# Designing a minibinder for ribosomal protein bL9

The target is large ribosomal subunit protein bL9 from Phycisphaerales.

Target sequence: MPKTLQLLLTENVENLGIVGDVVKVRSGFARNYLLPRELATEPSEEKVQALAARRADAERQLVELRKQREGMISKLDNYELTLQRACNDQGLLYGSVTQHDIALALRAAGFDVRDRDVRLGQTIKRIDSYEITVKPESDLEASIKLWVVADRKLESVDDREEMEFDAEGELVENQPEPAAEAEAEAKPTEA

Starting binder: DFFFIFEIMEEHPEELRDFFDKIKDLDLDDIYDSDYFRYIFKEMLKIALKFEDEELSKDELEDIYEYLRDKENAEFFYYYFLDIIEDEEDDE

The predicted pose of the binder on its target:
Amino acid sequence: MPKTLQLLLTENVENLGIVGDVVKVRSGFARNYLLPRELATEPSEEKVQALAARRADAERQLVELRKQREGMISKLDNYELTLQRACNDQGLLYGSVTQHDIALALRAAGFDVRDRDVRLGQTIKRIDSYEITVKPESDLEASIKLWVVADRKLESVDDREEMEFDAEGELVENQPEPAAEAEAEAKPTEA
Amino acid sequence: DFFFIFEIMEEHPEELRDFFDKIKDLDLDDIYDSDYFRYIFKEMLKIALKFEDEELSKDELEDIYEYLRDKENAEFFYYYFLDIIEDEEDDE
């Protein structure tokens, strides 16, 4: 018979319970994990009552979180996300798009998603469109459309033009068409 | 409470011991490296598939995988199941 004991949780412990729950655990788990981390204590009627308000608040917060996720999922379904990335002539990214990159972009768009909610089996390495599943709960999911697009046109190569002015303050160079940039990192057009 | 795969592992201490024999020499910090984690996850899956007739859903497997990538969750899992093995040794 394994040795077990009852402990009162003083904090929420995922997979075990919430603050104020009295849980039955193996003695080694209590000694090696729960007690050293101050996640639990010896139960007493007095301590259970002292934690009752925190327990009620924790229950309420779980219900509210679920409602927020339900509302988020309805808005997130069929959402279209666009990411611009550098790539070679064949559309292969110089880096990749990771689970974290997608989650960060979704959070920037106002969706409160965790990295692990974004289901991505392999990092994305090509310019393309992807269907991405976002799953904050085991029974709540949405599918978004991710567009990974090039951040520059590969064969439009007028990268950067430096403007020069003559003594009258007029532009010196004859420019074929404005493809200038943006600024400091434009690539040269010459071959 | 737990994922179903963890319940299967809890009920089969001999296989759980074989699992821990394969990982016992790994540093906990090494467990969170993606290569070691993939190895550990595959070994867990072998236990579940040995004793479960129905196929585990891809969604459940992905949920377990993402759960264990978190260091605190992996530490919870490690210490929880380690004690089962230690109790089983004491009973013999």

All structures and binding changes here are computational predictions, not observations.

## Glutamate 75 to phenylalanine

Is the variant with binder glutamate 75 changed to phenylalanine predicted to strengthen or weaken binding? Predicted to weaken it. Neither it nor the starting design docks reliably, so contacts cannot explain the result.

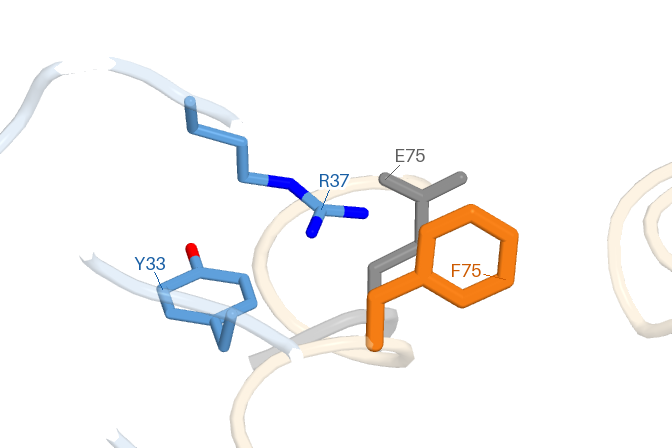
Glutamate 75 to phenylalanine near target Tyr33 and Arg37, with the old side chain gray, the new one orange and target residues blue. These views use one predicted model apiece and draw its polar contacts as dashes; the discussion ignores those that don't recur across predictions.

## Tyrosine 67 to methionine

Would you expect tyrosine 67 to methionine to loosen the binder's hold? No, the modelled hold tightens, making this the running best. A credible docked arrangement appears, with Met67 in helix 4 grazing target Asn15 and Arg116. The slimmer, flexible side chain may let the helix settle.

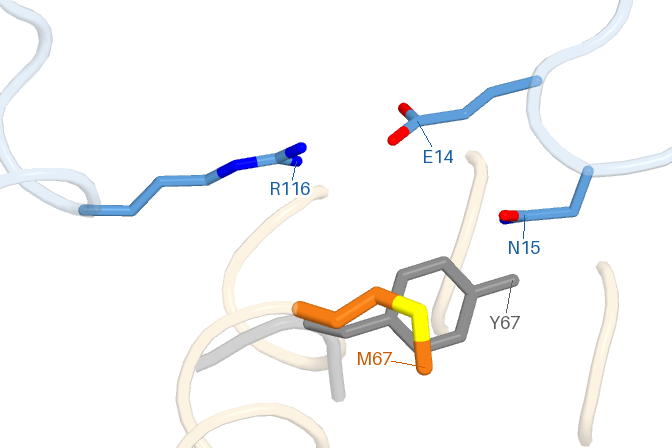
Tyrosine 67 to methionine near target Glu14, Asn15 and Arg116.

## Glutamate 66 to glycine

What happens to binding when the binder carries glutamate 66 to glycine? Predicted binding deteriorates, and the docking becomes uncertain. Glu66, in helix 4, hydrogen-bonds to target Gln99 and rests against Arg119. Glycine has no side chain to offer and may also loosen the helix.

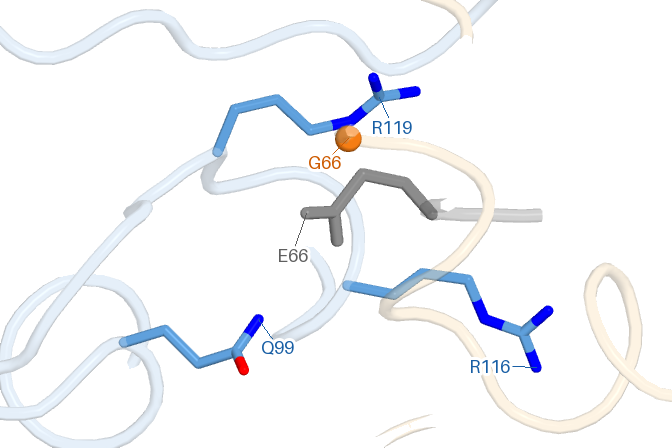
Glutamate 66 to glycine near target Gln99, Arg116 and Arg119.

## Arginine 69 to leucine

Which better describes the arginine 69 to leucine variant: a stronger binder than the running best, or a weaker one? A weaker one, by prediction. Arg69, in helix 4, only brushes target Gln99, yet leucine leaves no dependable placement. This spot may prefer a polar side chain.

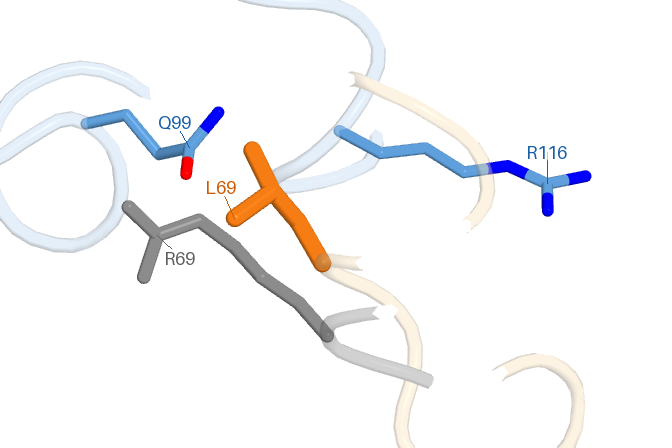
Arginine 69 to leucine near target Gln99 and Arg116.

## Glutamate 10 to aspartate, phenylalanine 76 to leucine, tyrosine 79 to asparagine

Is binding worse or better with glutamate 10 to aspartate, phenylalanine 76 to leucine and tyrosine 79 to asparagine? Much worse, the prediction says, with no reliable docking.

In the running best, Glu10 in helix 1 forms a salt bridge with target Arg26. In helix 5, Phe76 lies against target Val13, Leu16, Phe29 and Tyr33, and Tyr79 against Phe29, Asn32 and Tyr33. Losing both rings plausibly uncovers this largely hydrophobic patch, though no replacement is isolated.

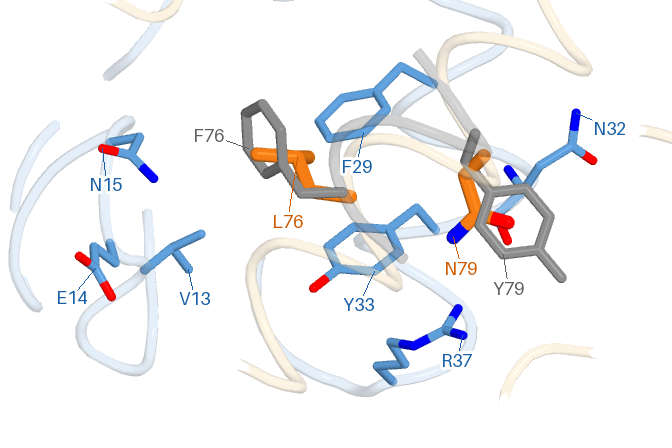
Phenylalanine 76 to leucine and tyrosine 79 to asparagine, overlaid on the earlier design's pose, near target Val13, Phe29, Asn32 and Tyr33.

## Glutamate 66 to arginine

Is glutamate 66 to arginine likely to strengthen binding? No, it probably weakens it greatly. The docking that holds Glu66 against target Gln99 and Arg119 becomes doubtful, perhaps because the new positive charge repels the target's arginines.

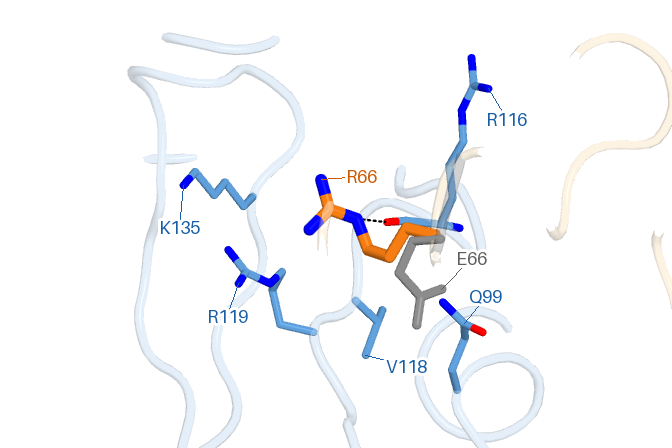
Glutamate 66 to arginine near target Gln99, Arg116, Arg119 and Lys135.

## Arginine 69 to phenylalanine

Is the arginine 69 to phenylalanine variant predicted to strengthen or weaken binding? Predicted to weaken it sharply. Light contact with target Gln99 gives way to an unsettled complex. Like leucine, phenylalanine is nonpolar, and its rigid ring may fit even less well.

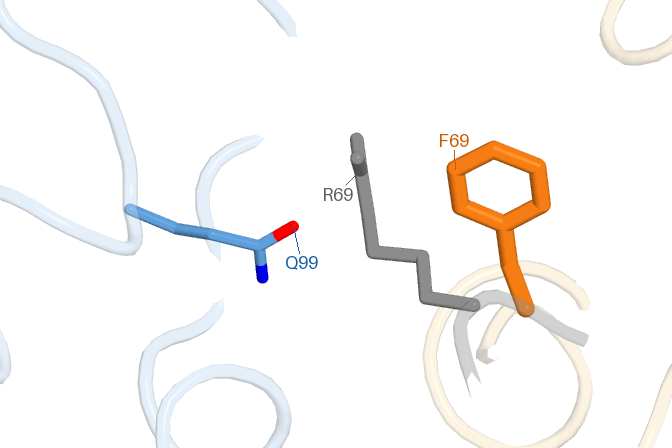
Arginine 69 to phenylalanine near target Gln99.

## Aspartate 63 to lysine, phenylalanine 76 to leucine, tyrosine 80 to phenylalanine

Would you expect aspartate 63 to lysine, phenylalanine 76 to leucine and tyrosine 80 to phenylalanine to loosen the hold? Yes, the computed hold loosens greatly, leaving no trustworthy arrangement.

Asp63, in helix 4, pairs with target Arg119 and Lys135, which lysine would repel. Leucine offers the hydrophobic patch less surface than Phe76, and Tyr80, against target Arg26 and Phe29, loses its hydroxyl. Any of these could contribute.

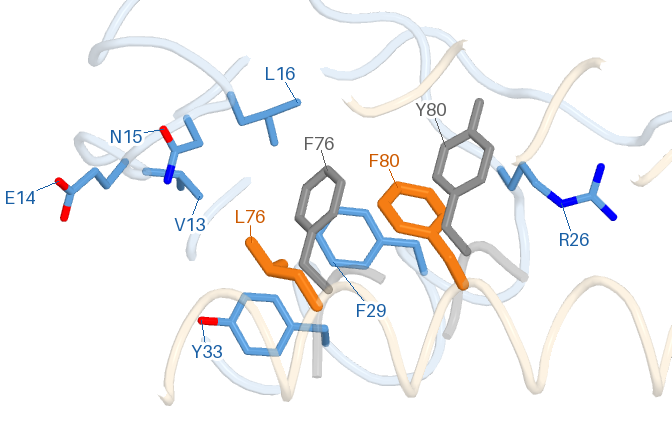
Phenylalanine 76 to leucine and tyrosine 80 to phenylalanine near target Val13, Leu16, Arg26, Phe29 and Tyr33.

## Glutamate 66 to proline

What happens to binding with glutamate 66 to proline? Predicted binding deteriorates badly. No convincing arrangement replaces the one with Glu66 against target Gln99 and Arg119. Proline lacks a backbone amide hydrogen and probably distorts helix 4.

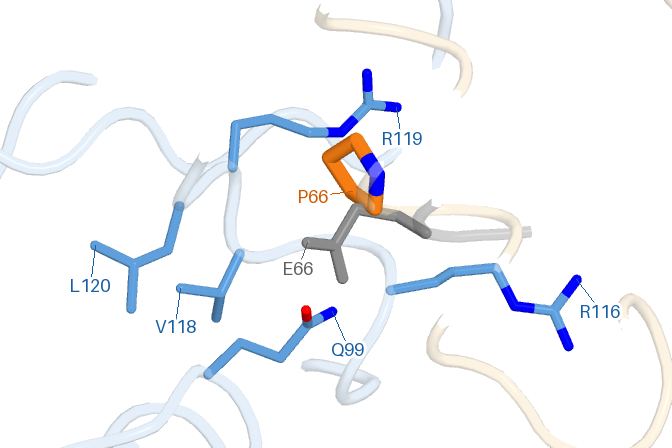
Glutamate 66 to proline near target Gln99, Arg116 and Arg119.

## Isoleucine 8 to valine

Is the isoleucine 8 to valine variant a stronger binder than the running best, or a weaker one? A weaker one, as modelled. Neither side chain, in helix 1, keeps contact with the target, so the effect is presumably indirect. Binder Phe77 and Ile84 gain contacts, but Glu10 and Tyr80 lose target Arg26, and Glu72 loses its backbone hydrogen bond to target Tyr33.

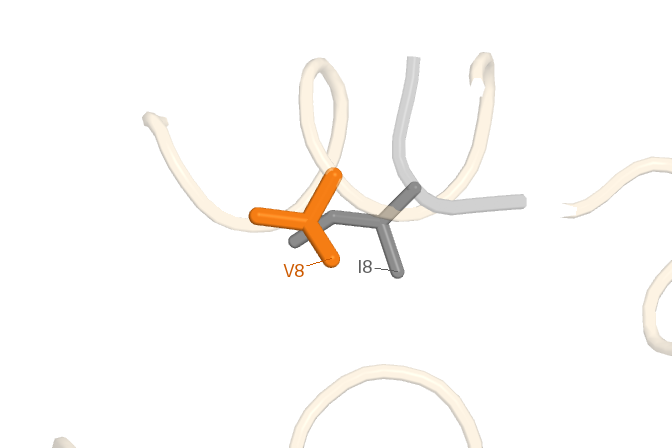
Isoleucine 8 to valine, with no target residue close enough to draw.

## Glutamate 75 to aspartate

Is binding worse or better with glutamate 75 to aspartate? Worse, by prediction, and the docking turns uncertain. Glu75, in helix 5, leans on target Tyr33 and forms a salt bridge with Arg37. Aspartate keeps the charge but may be too short to reach.

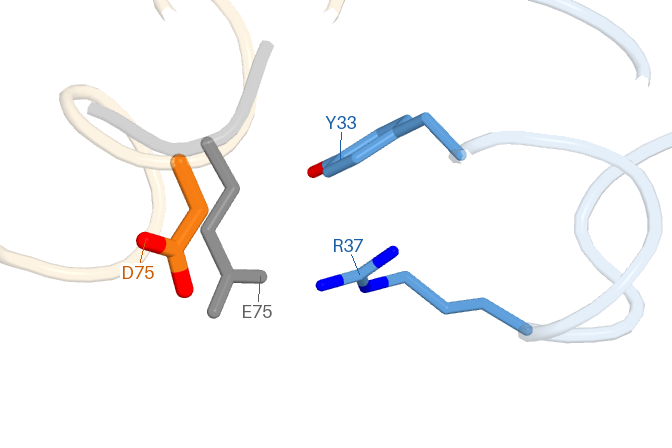
Glutamate 75 to aspartate near target Tyr33 and Arg37.

## Aspartate 70 to leucine

Is aspartate 70 to leucine likely to strengthen binding? No, a large loss is predicted, with no dependable placement. Asp70, in a loop, pairs with target Arg116 while sitting near the like charge of Glu14. Losing the salt bridge, or disturbing the loop, may outweigh any relief from repulsion.

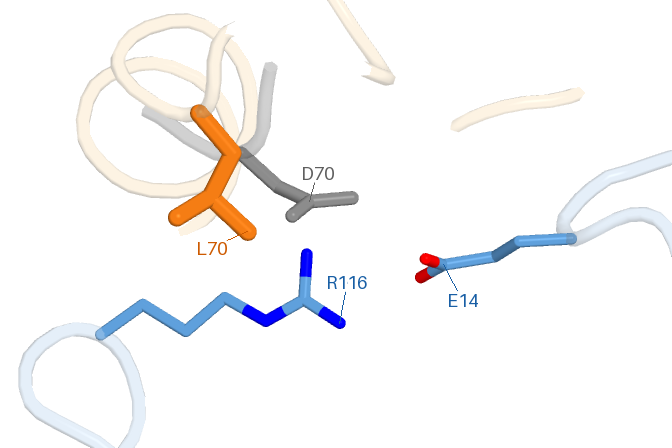
Aspartate 70 to leucine near target Glu14 and Arg116.

## Aspartate 83 to alanine

Is the aspartate 83 to alanine variant predicted to strengthen or weaken binding? Predicted to strengthen it, so it becomes the running best. Ala83, in helix 5, gives up a salt bridge to target Arg26 but still touches Arg26 and Gly28 and adds Phe29. A small, helix-friendly side chain may fit more snugly here.

Binder Ile84 now meets target Arg26 and Glu86 pairs with target Arg31, although binder Glu72, Asn73 and Tyr80 lose contacts.

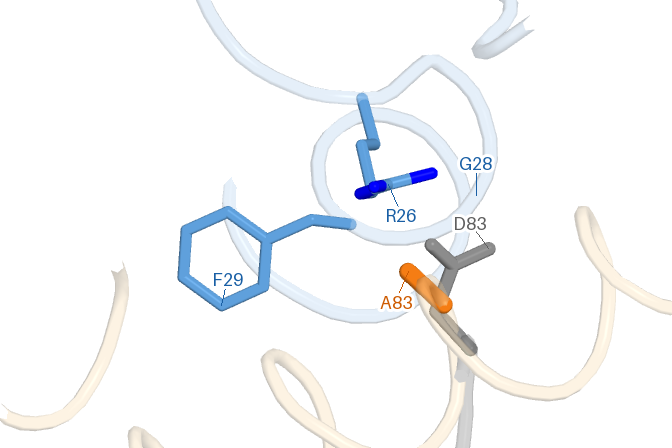
Aspartate 83 to alanine near target Arg26, Gly28 and Phe29.

## Glutamate 66 to methionine

Would you expect glutamate 66 to methionine to loosen the hold? No, the predicted hold is about unchanged, and the running best stands. Methionine loses the hydrogen bond to target Gln99 but lies along Arg119 and Leu120, which may compensate. Binder Glu10 also loses its salt bridge. Position 66 apparently needs no negative charge.

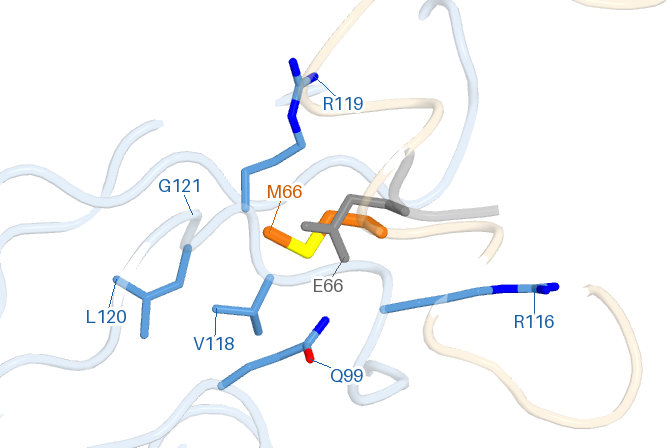
Glutamate 66 to methionine near target Gln99, Arg119 and Leu120.

## Asparagine 73 to glutamine

What happens to binding with asparagine 73 to glutamine? Predicted binding improves, and this becomes the running best. Gln73, in helix 5, keeps the hydrogen bond to target Asn15, and its extra length seems to let it rest on Glu14 too. Binder Glu72 and Glu75 regain contact with target Tyr33, while Asp70 no longer crowds target Glu14.

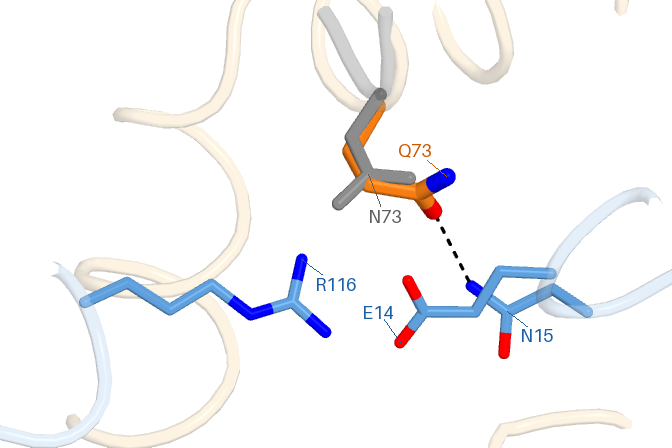
Asparagine 73 to glutamine near target Glu14, Asn15 and Arg116.

## Glutamate 10 to aspartate, aspartate 35 to glutamate, glutamate 66 to asparagine

Do glutamate 10 to aspartate, aspartate 35 to glutamate and glutamate 66 to asparagine make a stronger binder than the running best, or a weaker one? A stronger one, by prediction, and all three are carried forward.

Asp10 retains the salt bridge to target Arg26, and position 35, in helix 3, still has no lasting target contact. Asn66 only skims target Gln99, Arg116, Val118 and Arg119, while binder Arg69 takes over hydrogen bonding to Gln99. That handover may help, but no single replacement can be credited.

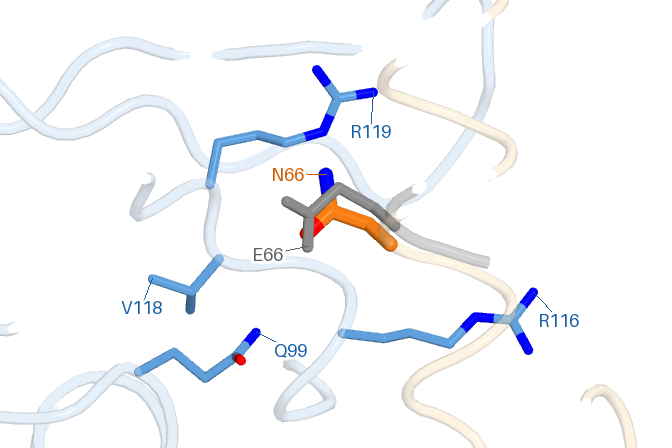
Glutamate 66 to asparagine near target Gln99, Arg116, Val118 and Arg119.

## Serine 34 to glutamate

Is binding worse or better with serine 34 to glutamate? Far worse, as computed. This loop position has no consistent target contact either way, so the cause is unclear. Elsewhere, binder Glu62 settles against target Arg119, while Phe2 loses target Asn15, Glu72 loses Tyr33 and Gln73 loses Glu14.

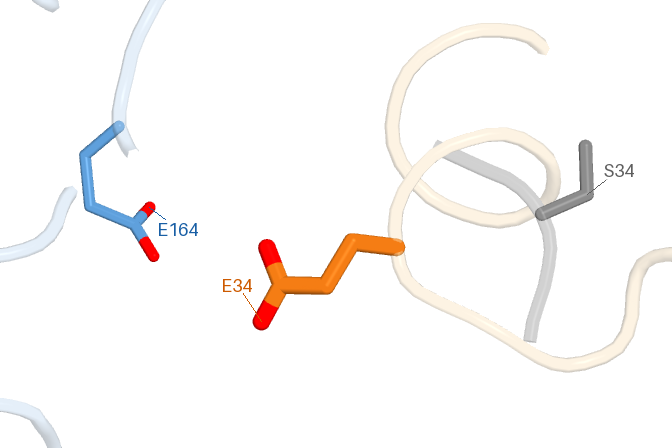
Serine 34 to glutamate near target Glu164, with the old binder overlaid on the new pose.

## Phenylalanine 3 to leucine, glutamate 62 to leucine, tyrosine 80 to methionine

Are phenylalanine 3 to leucine, glutamate 62 to leucine and tyrosine 80 to methionine likely to strengthen binding? No, they probably weaken it greatly. Position 3 loses faint contact with target Asn15 and Leu16, Leu62 lies more fully against target Arg119, and Met80 still meets target Phe29. Binder Glu86 and Asp87 even gain hydrogen bonds, so the contacts do not explain the drop.

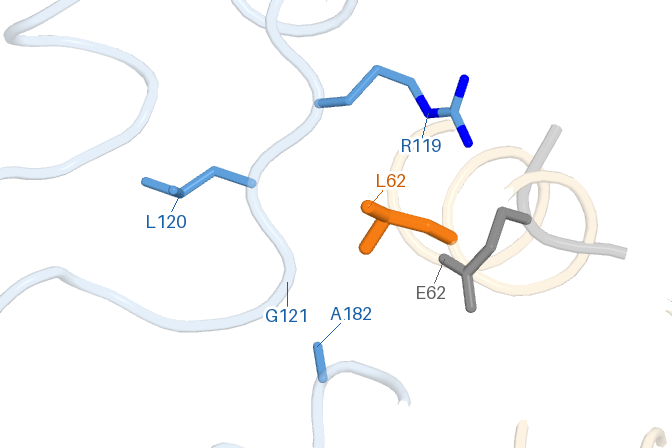
Glutamate 62 to leucine near target Arg119, Leu120 and Gly121.

## What this target wants

The best design carries Asp10, Glu35, Asn66, Met67, Gln73 and Ala83. It docks confidently and is predicted to bind far better than the start.

Final binder: DFFFIFEIMDEHPEELRDFFDKIKDLDLDDIYDSEYFRYIFKEMLKIALKFEDEELSKDELEDIYNMLRDKEQAEFFYYYFLAIIEDEEDDE

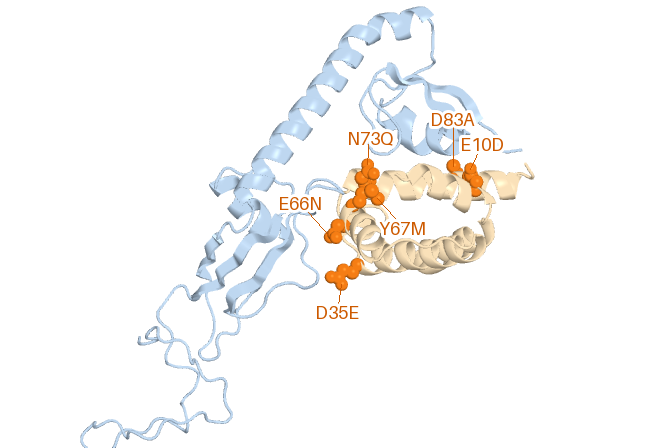
The final complex, with the target pale blue, the binder pale orange and side chains that differ from the start as orange spheres.

The predictions favor an interface carried by binder helix 5. Aromatic Phe76, Tyr79 and Tyr80 cover the target patch around Phe29 and Tyr33, though they are only changed alongside other replacements. Small Ala83 suits target Gly28, and Gln73 suits target Glu14 and Asn15.

Around this core, the predictions favor acidic side chains facing the target's positive charges: Asp10 and Asp87 at Arg26, Asp63 at Arg119 and Lys135, full-length Glu75 at Arg37, and Glu86 at Arg31. In helix 4, they prefer methionine over tyrosine at 67 and arginine at 69, facing target Gln99, while 66 accepts glutamate, methionine or, with its companion replacements, asparagine.

They disfavor glycine, proline or arginine at 66, nonpolar replacements at 69 and 70, and aspartate or phenylalanine at 75. Binder Ile8 and Ser34 also appear worth keeping, despite making no lasting contact with the target.